The target was the bacterial HopJ type III effector protein.

Target sequence: MAQVLLAQLAAGEARFSDVLAFIEAAYTHTPTAFKNGLQHNAATENQGSAKVFSFAQLQGLDQAQTLSLFAEHYASVLATPDATDHQNIRQFMLNGWDGIEFDGTALTAK

Starting antibody Fv, numbered sequentially along each chain: VH: QVQLQESGPGLVKPSETLSLTCTVSGFSGSFYSDHWVRQAPGKGLEWLGVIYDNGSTDYNTPFTSRLTISVDTSKNQFSLKLSSVTAADTAVYYCARIELFWNIHWGQGTLVTVSS VL: EIVLTQSPDFQSVTPKEKVTITCRASQSVWSELHWYQQKPDQSPKLLIKHATELVSGIPSRFSGSGSGTDFTLTINSLEAEDAATYYCQQSDDLPWTFGQGTKLEIK

The predicted pose of the binder on its target:
């Protein structure tokens, strides 16, 4: 599952909306709170990030592969190193998987 | 290019099942999702649900007990069944297909009236 | 679910003037925000995708801006044919939701 999506992203053949669609086609999302380094996310916040991180964890992806799932948003973060937007991407760049802690199960297989 | 056309009865009696089919022509790719959206007269747009190219579905919460979306790939069709309809289900029903990069194609819409 | 609130609900505008329509999301939708135009008895027509990307074939007087929770659709020099209802729609999370619509008419 993830290898096809990663290949499409590497080829420039997918956007973040396509990443969300891949995840949604395979999993049911439950809004879930999670911690990501200094970023604390309520179940009503940043659920796109919750889906990506949970999917990547279930697929056993490393830090670099997980960051690539954020597609154009990761590129935007790389282009703006002094900005403070996209804190979930920036925190994950700093801490990797060590900073991630979910309060429950965000994705359940369909 | 990709074209979508809704078909089905324009009049349905209360408590019966609303059944629509969307026929897709001109399609030449994979990886897409097929959606149903409706619009009550004089009202805004309401997303009903989706069927993905792997056959899985998601339904908007109010419809989970009444809505079934299915596909017939041999006919390039996908369908909507909405059971136990009331006057509140009177609307224009649109089908849509979304391909990569948010390339969305809409049907022309079909009015379904729920009346006894 | 994510609520999208558009402003204004309706607006009457003189041709050639600039029009702005705003869409505010109840939580961040990143750039997963799309703008549609709908004329009477027609299906929605995609104008802007991913908040800022003009769709091929849409006139360059249309533009989109914003990310996160606050988004704007701009029509830089209004034409008579732009009289329609405009909707924002988010695809960040299910269920997909639409704004209530903004009806735009010509004085």
């Amino acid at each position: 599952m993830a290898q096809v999506l990663l290949a499409q992203l590497a080829a420039g053949e997918a956007r973040f909306s396509d990443v969300l669609a891949f995840i949604e086609a395979a999993y049911t999302h439950t809004p879930t709170a999670f911690k990501n380094g200094l970023q604390h996310n309520a179940a009503t916040e940043n659920q796109g990030s919750a889906k990506v991180f949970s999917f990547a964890q279930l697929q056993g992806l490393d830090q670099a592969q997980t960051l690539s799932l954020f597609a154009e948003h990761y590129a935007s973060v790389l282009a703006t190193p002094d900005a403070t937007d996209h804190q979930n991407i920036r925190q994950f760049m700093l801490n990797g998987w060590d900073g991630i802690e979910f309060d429950g199960t965000a994705l359940t297989a369909k | 290019q990709v074209q979508l056309q809704e078909s089905g009865p324009g009049l349905v009696k209360p408590s019966e099942t609303l059944s629509l089919t969307c026929t897709v022509s001109g399609f030449s790719g994979s990886f897409y999702s097929d959606h149903w959206v409706r619009q009550a007269p004089g009202k805004g747009l309401e997303w009903l649900g989706v069927i993905y190219d792997n056959g899985s579905t998601d339904y908007n919460t109010p419809f989970t007990s009444r809505l079934t979306i299915s596909v017939d790939t041999s006919k390039n069709q996908f369908s909507l069944k909405l059971s136990s309809v009331t006057a509140a289900d009177t609307a224009v029903y649109y089908c849509a297909r979304i391909e990569l990069f948010w390339n969305i194609h809409w049907g022309q819409g079909t009015l379904v009236t729920v009346s006894s | 679910e994510i609520v999208l609130t558009q402003s204004p609900d309706f607006q009457s505008v003189t041709p050639k003037e600039k029009v702005t329509i705003t869409c505010r999301a109840s939580q961040s939708v990143w750039s997963e925000l799309h703008w549609y135009q709908q004329k009477p008895d027609q299906s929605p027509k995609l104008l802007i995708k991913h908040a800022t990307e003009l769709v091929s074939g849409i006139p360059s007087r249309f533009s989109g801006s914003g990310s996160g929770t606050d988004f704007t659709l701009t029509i830089n020099s209004l034409e008579a044919e732009d009289a329609a209802t405009y909707y924002c729609q988010q695809s960040d999370d299910l269920p997909w939701t639409f704004g209530q619509g903004t009806k735009l008419e010509i004085k």

Every structure and outcome here came from a model's prediction of the interface, and none was measured.

## VL Asp93Trp

The first mutant put tryptophan at VL Asp93, in CDR-L3. The aspartate had formed a salt bridge with target Lys51 and a hydrogen bond to target His29, while lying near the like charge of target Glu24.

This scored far below the starting design, which remained the parent sequence, the one on which replacements were made. The model could not place the mutant reliably, so there were no new contacts to interpret. Losing the charge pair and adding a bulky ring probably outweighed any relief from repulsion.

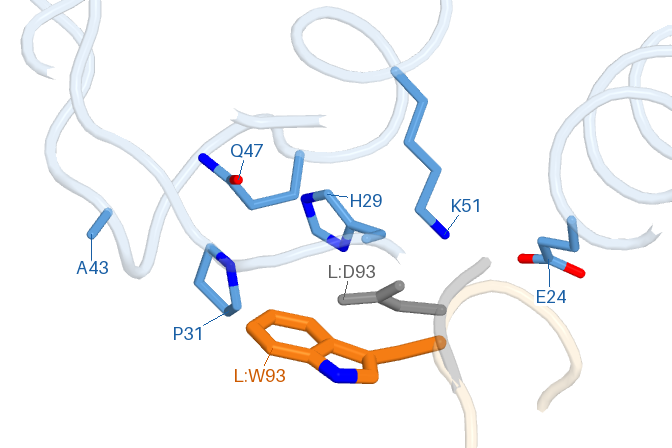
VL Asp93Trp, with the old side chain in gray, the new one in orange, and target residues including Glu24, His29 and Lys51 in blue. Only one of the repeated predictions is pictured each time, with dashes for its possible hydrogen bonds; a bond that most other predictions lack is treated as absent in the text.

## VL Ser31Arg

In CDR-L1, VL Ser31 only grazed target His73. Exchanging it for arginine was predicted to diminish binding sharply, and serine stayed.

No trustworthy arrangement of the complex emerged. So faint an original contact explained little, though a long, positively charged side chain may have been hard to accommodate there.

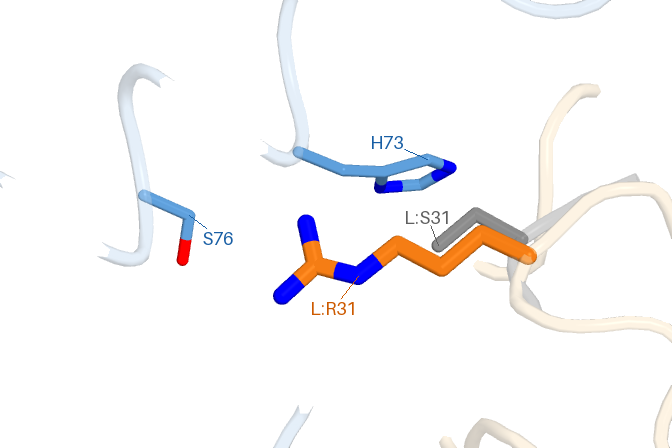
VL Ser31Arg beside target His73 and Ser76.

## VH Ser56Ala

Over in CDR-H2, VH Ser56 made a hydrogen bond to the backbone of target Ala25. Alanine removed its hydroxyl, a replacement predicted to be neutral and not carried forward.

The alanine lightly brushed target Ala25 and Lys110, and neighboring VH Thr57 lost its backbone hydrogen bond to that lysine. These bonds apparently added little, as can happen when water serves equally well as a partner.

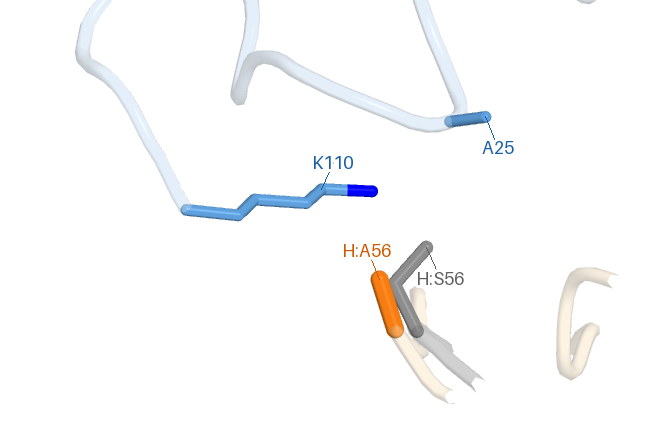
VH Ser56Ala with target Ala25 and Lys110.

## VH Asn54Ser

In the same loop, VH Asn54 also hydrogen-bonded to the backbone of target Ala25. With serine in its place, the antibody was much less likely to bind, by the model, and the parent sequence stood.

Serine scarcely reached that alanine. Elsewhere, VH Ser56 settled against target Lys110, while VL Glu32 lost its packing with target Leu20 and VL Asp93 its hydrogen bond to target His29. The shorter side chain may have left a gap that let the whole Fv shift.

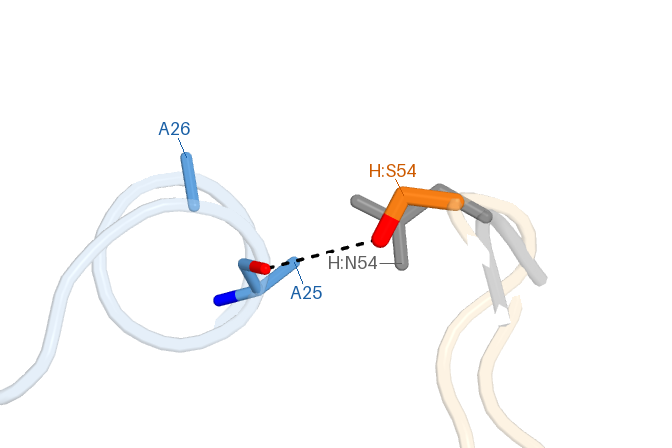
VH Asn54Ser near target Ala25 and Ala26.

## VL Glu53Tyr

VL Glu53, in CDR-L2, formed a salt bridge with target Arg15. Its replacement by tyrosine was predicted to be strongly deleterious, so glutamate was retained.

The model found no dependable placement for this mutant. Tyrosine can lie against an arginine but offers no opposite charge, which suggested that the salt bridge was an important anchor.

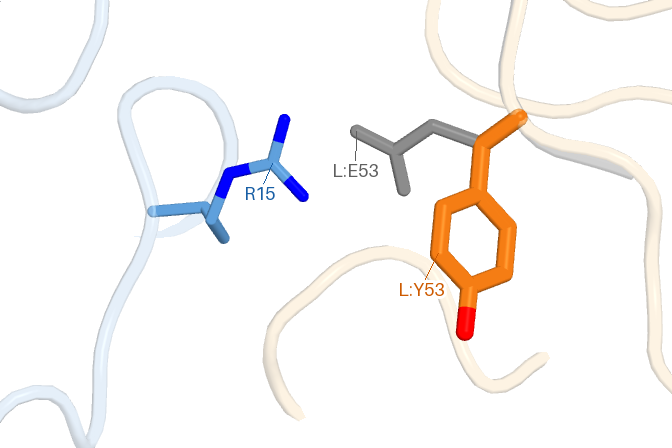
VL Glu53Tyr and target Arg15, with the mutant laid onto the pose of the parent sequence.

## VL Gln27Asn

VL Gln27 sat in CDR-L1, just within reach of target Thr44 and Glu45. Asparagine kept the amide and shortened the side chain by one carbon. The mutant scored below the parent sequence and was set aside.

The asparagine did form a hydrogen bond to the backbone of target Thr44, so the contacts did not account for the decline. A new hydrogen bond alone was no guarantee of a better design.

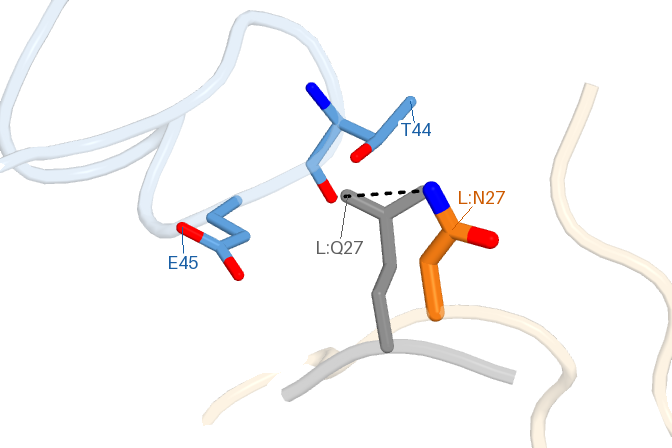
VL Gln27Asn next to target Thr44 and Glu45.

## VH Tyr52Val

The ring of VH Tyr52, in CDR-H2, rested against Glu24 and Ala25 on a target helix. Valine at this position was predicted to diminish binding and was not adopted.

The antibody was now modelled in a different pose, with the valine against target Tyr74, Ala75 and Leu78. A small, branched side chain probably could not supply the broad surface that had helped hold the original arrangement.

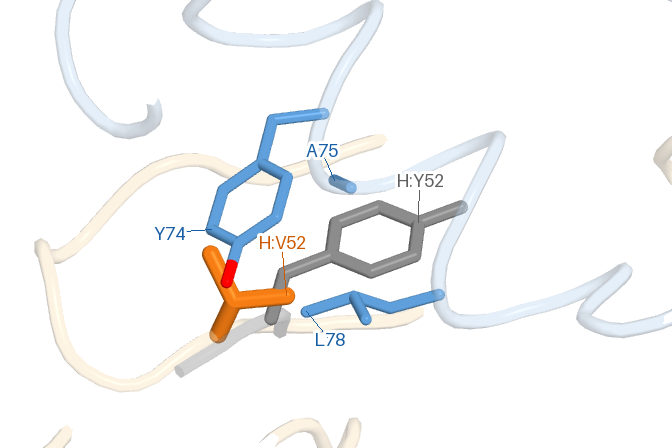
VH Tyr52Val with target Tyr74, Ala75 and Leu78, the old binder being laid onto the new pose.

## VL Trp30Met

VL Trp30, in CDR-L1, lay against a cluster of target rings: Phe16, Phe70, His73 and His86. Replacing it with methionine was predicted to boost binding greatly, and this mutant became the parent sequence.

Methionine packed against only target Phe16 and His73, while nearby VL Gln27 gained a hydrogen bond to the backbone of target Thr44. The rigid indole may have been too large for the site. A flexible, nonpolar chain could follow the faces of the rings and perhaps let the loop settle more comfortably.

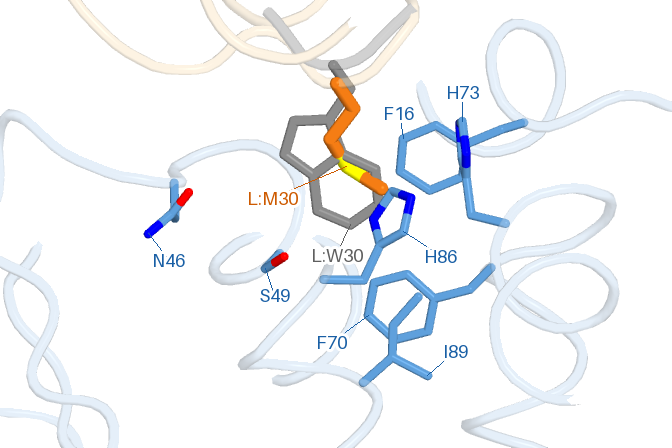
VL Trp30Met among target residues including Phe16, Phe70, His73 and His86.

## VL Met30Gln

That methionine, nestled against target Phe16 and His73, was next changed to glutamine, which has a similar length and a polar tip. The result scored far below the new parent sequence, and methionine was kept.

Glutamine made only glancing contact with target Phe16, His73 and His86. Being slimmer than tryptophan was evidently not enough. The site seemed to need nonpolar character too, since an amide is costly to take out of water without hydrogen-bond partners.

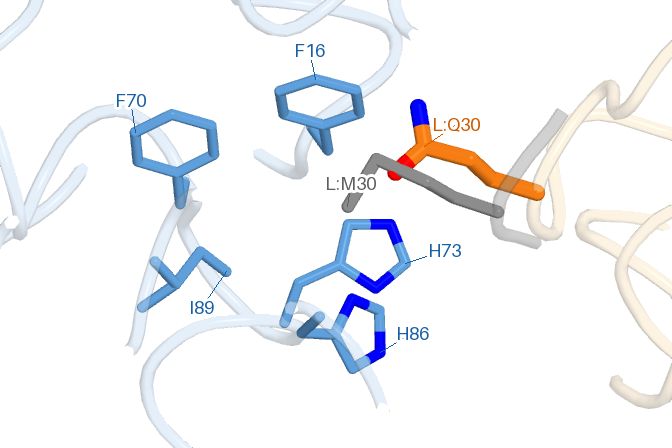
VL Met30Gln with target Phe16, Phe70, His73, His86 and Ile89.

## VH Trp102Gln

In CDR-H3, VH Trp102 merely skimmed target Ser17 and Asp18. By the model, a glutamine there left the antibody far less likely to bind, so the parent sequence was unchanged.

Glutamine held no consistent contact with the target. Adjacent VH Phe101 moved off target Arg15 and onto target Gln8 and Asp18. VH Thr57 also lost its bond to target Lys110, and VL Glu32 its packing with target Leu20. The tryptophan may have acted as a prop, shaping the loop so that other residues met the target.

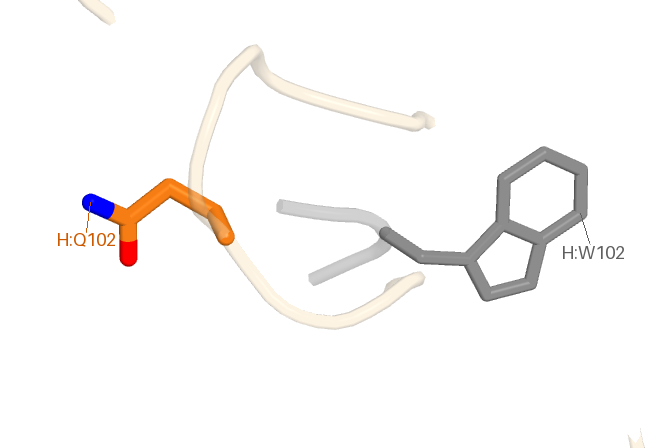
VH Trp102Gln, with the old binder laid onto the new pose and no target residue close enough to be drawn.

## VL Asp92Ile

VL Asp92, in CDR-L3, had a backbone hydrogen bond to target Lys51. Swapping it for isoleucine was predicted to be beneficial, and the replacement joined VL Trp30Met in the parent sequence.

The backbone bond survived, and isoleucine added packing against target Gly48. A glycine in a helix leaves a shallow, open patch, and a branched hydrocarbon probably covered it better than a carboxylate that had formed no salt bridge with the target.

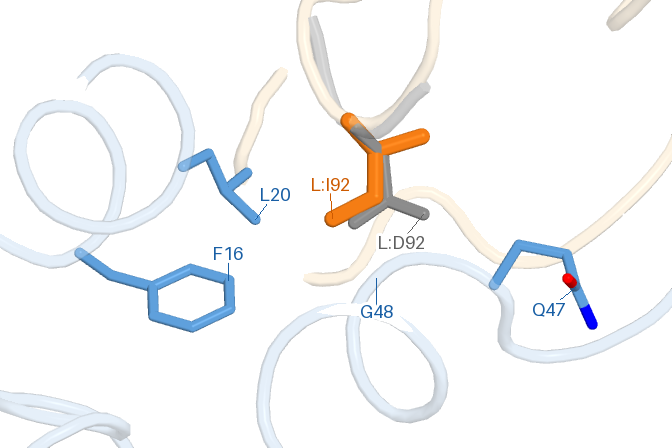
VL Asp92Ile alongside target Phe16, Leu20, Gln47 and Gly48.

## VH Asn54Ile

This mutant returned to VH Asn54 and its hydrogen bond to the backbone of target Ala25, now substituting isoleucine. It scored about level with the parent sequence, which kept asparagine.

Isoleucine traded the hydrogen bond for packing against the same alanine. Set beside the serine result, although that came from an earlier parent sequence, this suggested that keeping contact with the helix mattered more than the kind of contact.

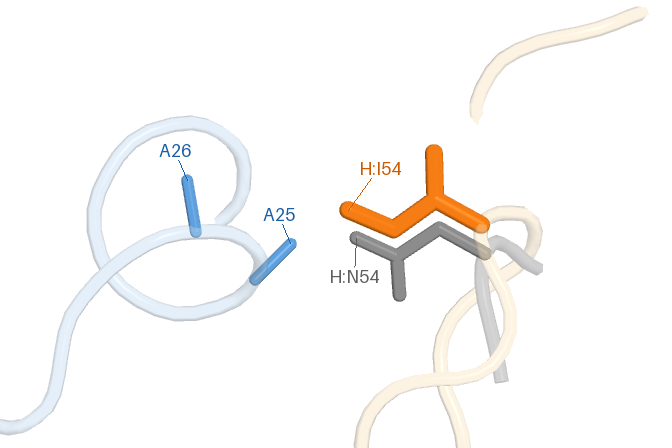
VH Asn54Ile near target Ala25 and Ala26.

## VH Phe101His

VH Phe101, in CDR-H3, lay along the target loop of Glu13, Ala14 and Arg15, with a backbone hydrogen bond to target Asp18. Histidine in its place was predicted to be neutral and was not taken up.

The new ring preserved all of these contacts and added a hydrogen bond to the backbone of target Glu13. Either flat ring seemed to serve, with the extra bond perhaps just repaying the cost of burying a more polar group.

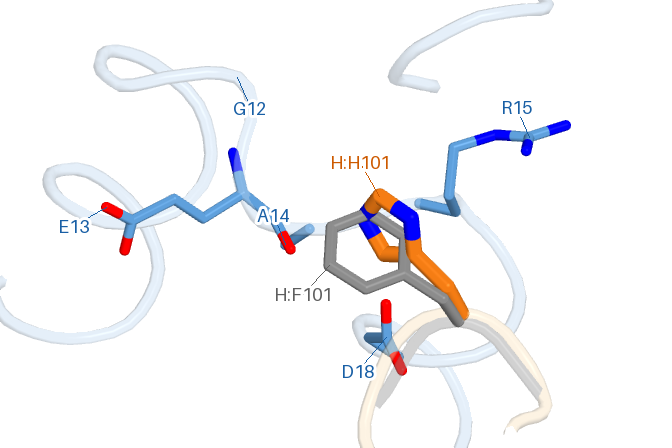
VH Phe101His with target Gly12, Glu13, Ala14, Arg15 and Asp18.

## VL Gln27Asn, revisited

VL Gln27 was again shortened to asparagine, this time in a parent sequence where it already hydrogen-bonded to the backbone of target Thr44. The mutant was about as likely to bind, by the model, and glutamine remained.

Asparagine made the same bond, so either amide could apparently reach. Because this replacement had scored lower earlier, its effect seemed to depend on the intervening changes at VL positions 30 and 92.

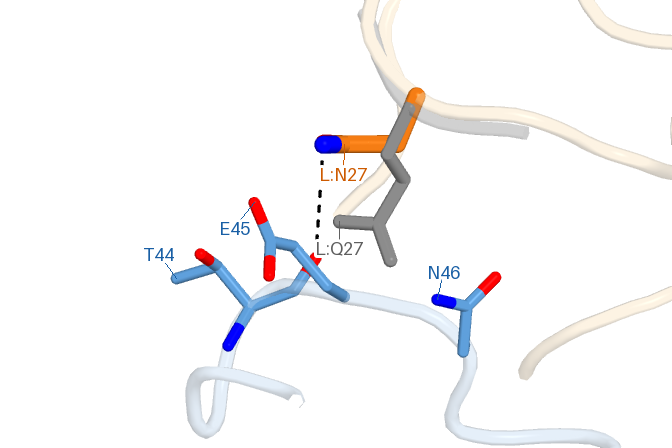
VL Gln27Asn beside target Thr44, Glu45 and Asn46.

## VH Phe31Pro

In CDR-H1, VH Phe31 leaned against target Phe22. A change to proline was predicted neither to boost nor to diminish binding appreciably, leaving the parent sequence as it was.

Proline gave up that contact and only brushed target Gln8. The meeting of aromatic rings, attractive as it looked, probably contributed little.

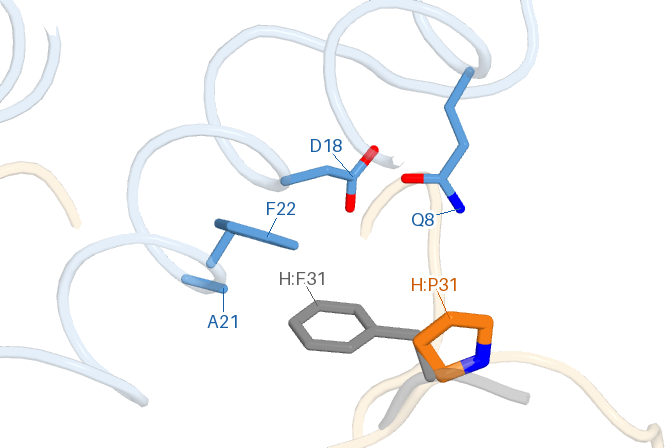
VH Phe31Pro with target Gln8, Asp18, Ala21 and Phe22.

## VL His50Trp

VL His50, in CDR-L2, made hydrogen bonds to target Arg15 and Ser17. The mutant with tryptophan there scored roughly the same as the parent sequence, and histidine stayed.

Tryptophan kept a hydrogen bond to the serine and packed against the arginine. Its broader ring may have made up for the lost polar interaction.

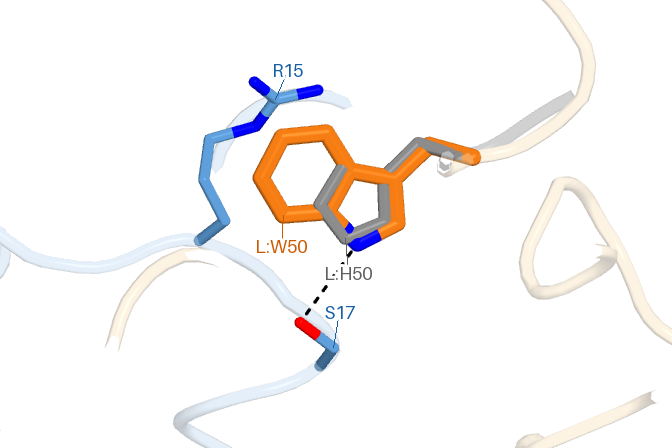
VL His50Trp next to target Arg15 and Ser17.

## VH Asp58Asn

VH Asp58, in CDR-H2, formed a salt bridge with target Lys110. Asparagine kept the shape and removed the charge. The replacement was predicted to be neutral and was not carried forward.

The amide hydrogen-bonded to the same lysine and to the backbone of target Glu24. Those bonds plausibly compensated for the missing charge pair.

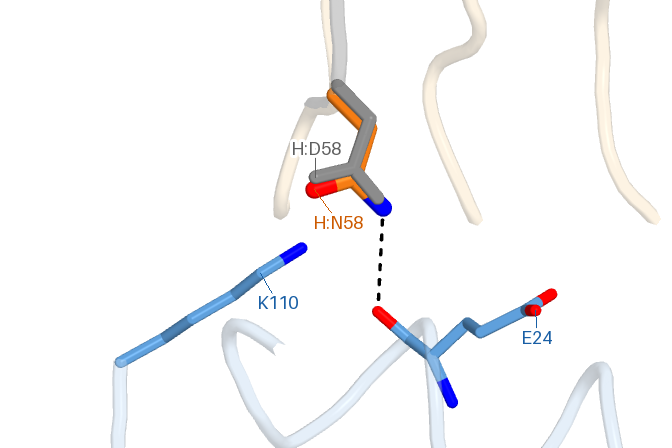
VH Asp58Asn with target Glu24 and Lys110.

## The resulting design

The best design of the series carried VL Trp30Met + VL Asp92Ile and scored far above the start, with a confidently predicted interface.

Its sequence was: VH: QVQLQESGPGLVKPSETLSLTCTVSGFSGSFYSDHWVRQAPGKGLEWLGVIYDNGSTDYNTPFTSRLTISVDTSKNQFSLKLSSVTAADTAVYYCARIELFWNIHWGQGTLVTVSS VL: EIVLTQSPDFQSVTPKEKVTITCRASQSVMSELHWYQQKPDQSPKLLIKHATELVSGIPSRFSGSGSGTDFTLTINSLEAEDAATYYCQQSIDLPWTFGQGTKLEIK

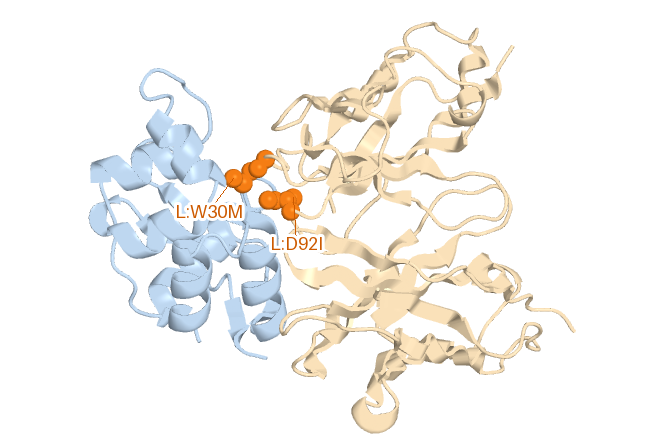
The whole final complex, with the target in pale blue, the binder in pale orange, and the side chains changed by VL Trp30Met + VL Asp92Ile as orange spheres.

For this target, the predictions favored nonpolar side chains of the right size in VL: flexible methionine at position 30, against target Phe16 and His73, and isoleucine at position 92, over target Gly48. They also favored keeping the acidic VL Glu53 and VL Asp93 opposite target Arg15 and Lys51, although each was compared only with a bulky aromatic residue.

In VH, they favored the ring of Tyr52 against target Glu24 and Ala25, a side chain at position 54 large enough to reach that alanine, and tryptophan at position 102, probably as loop support. Either ring tried was acceptable at VH 101 and VL 50, and VH positions 31, 56 and 58 tolerated their replacements.

What the predictions argued against was a bulky or polar residue at VL 30, arginine at VL 31, large rings in place of the acids at VL 53 and 93, and smaller side chains at VH 52, 54 or 102.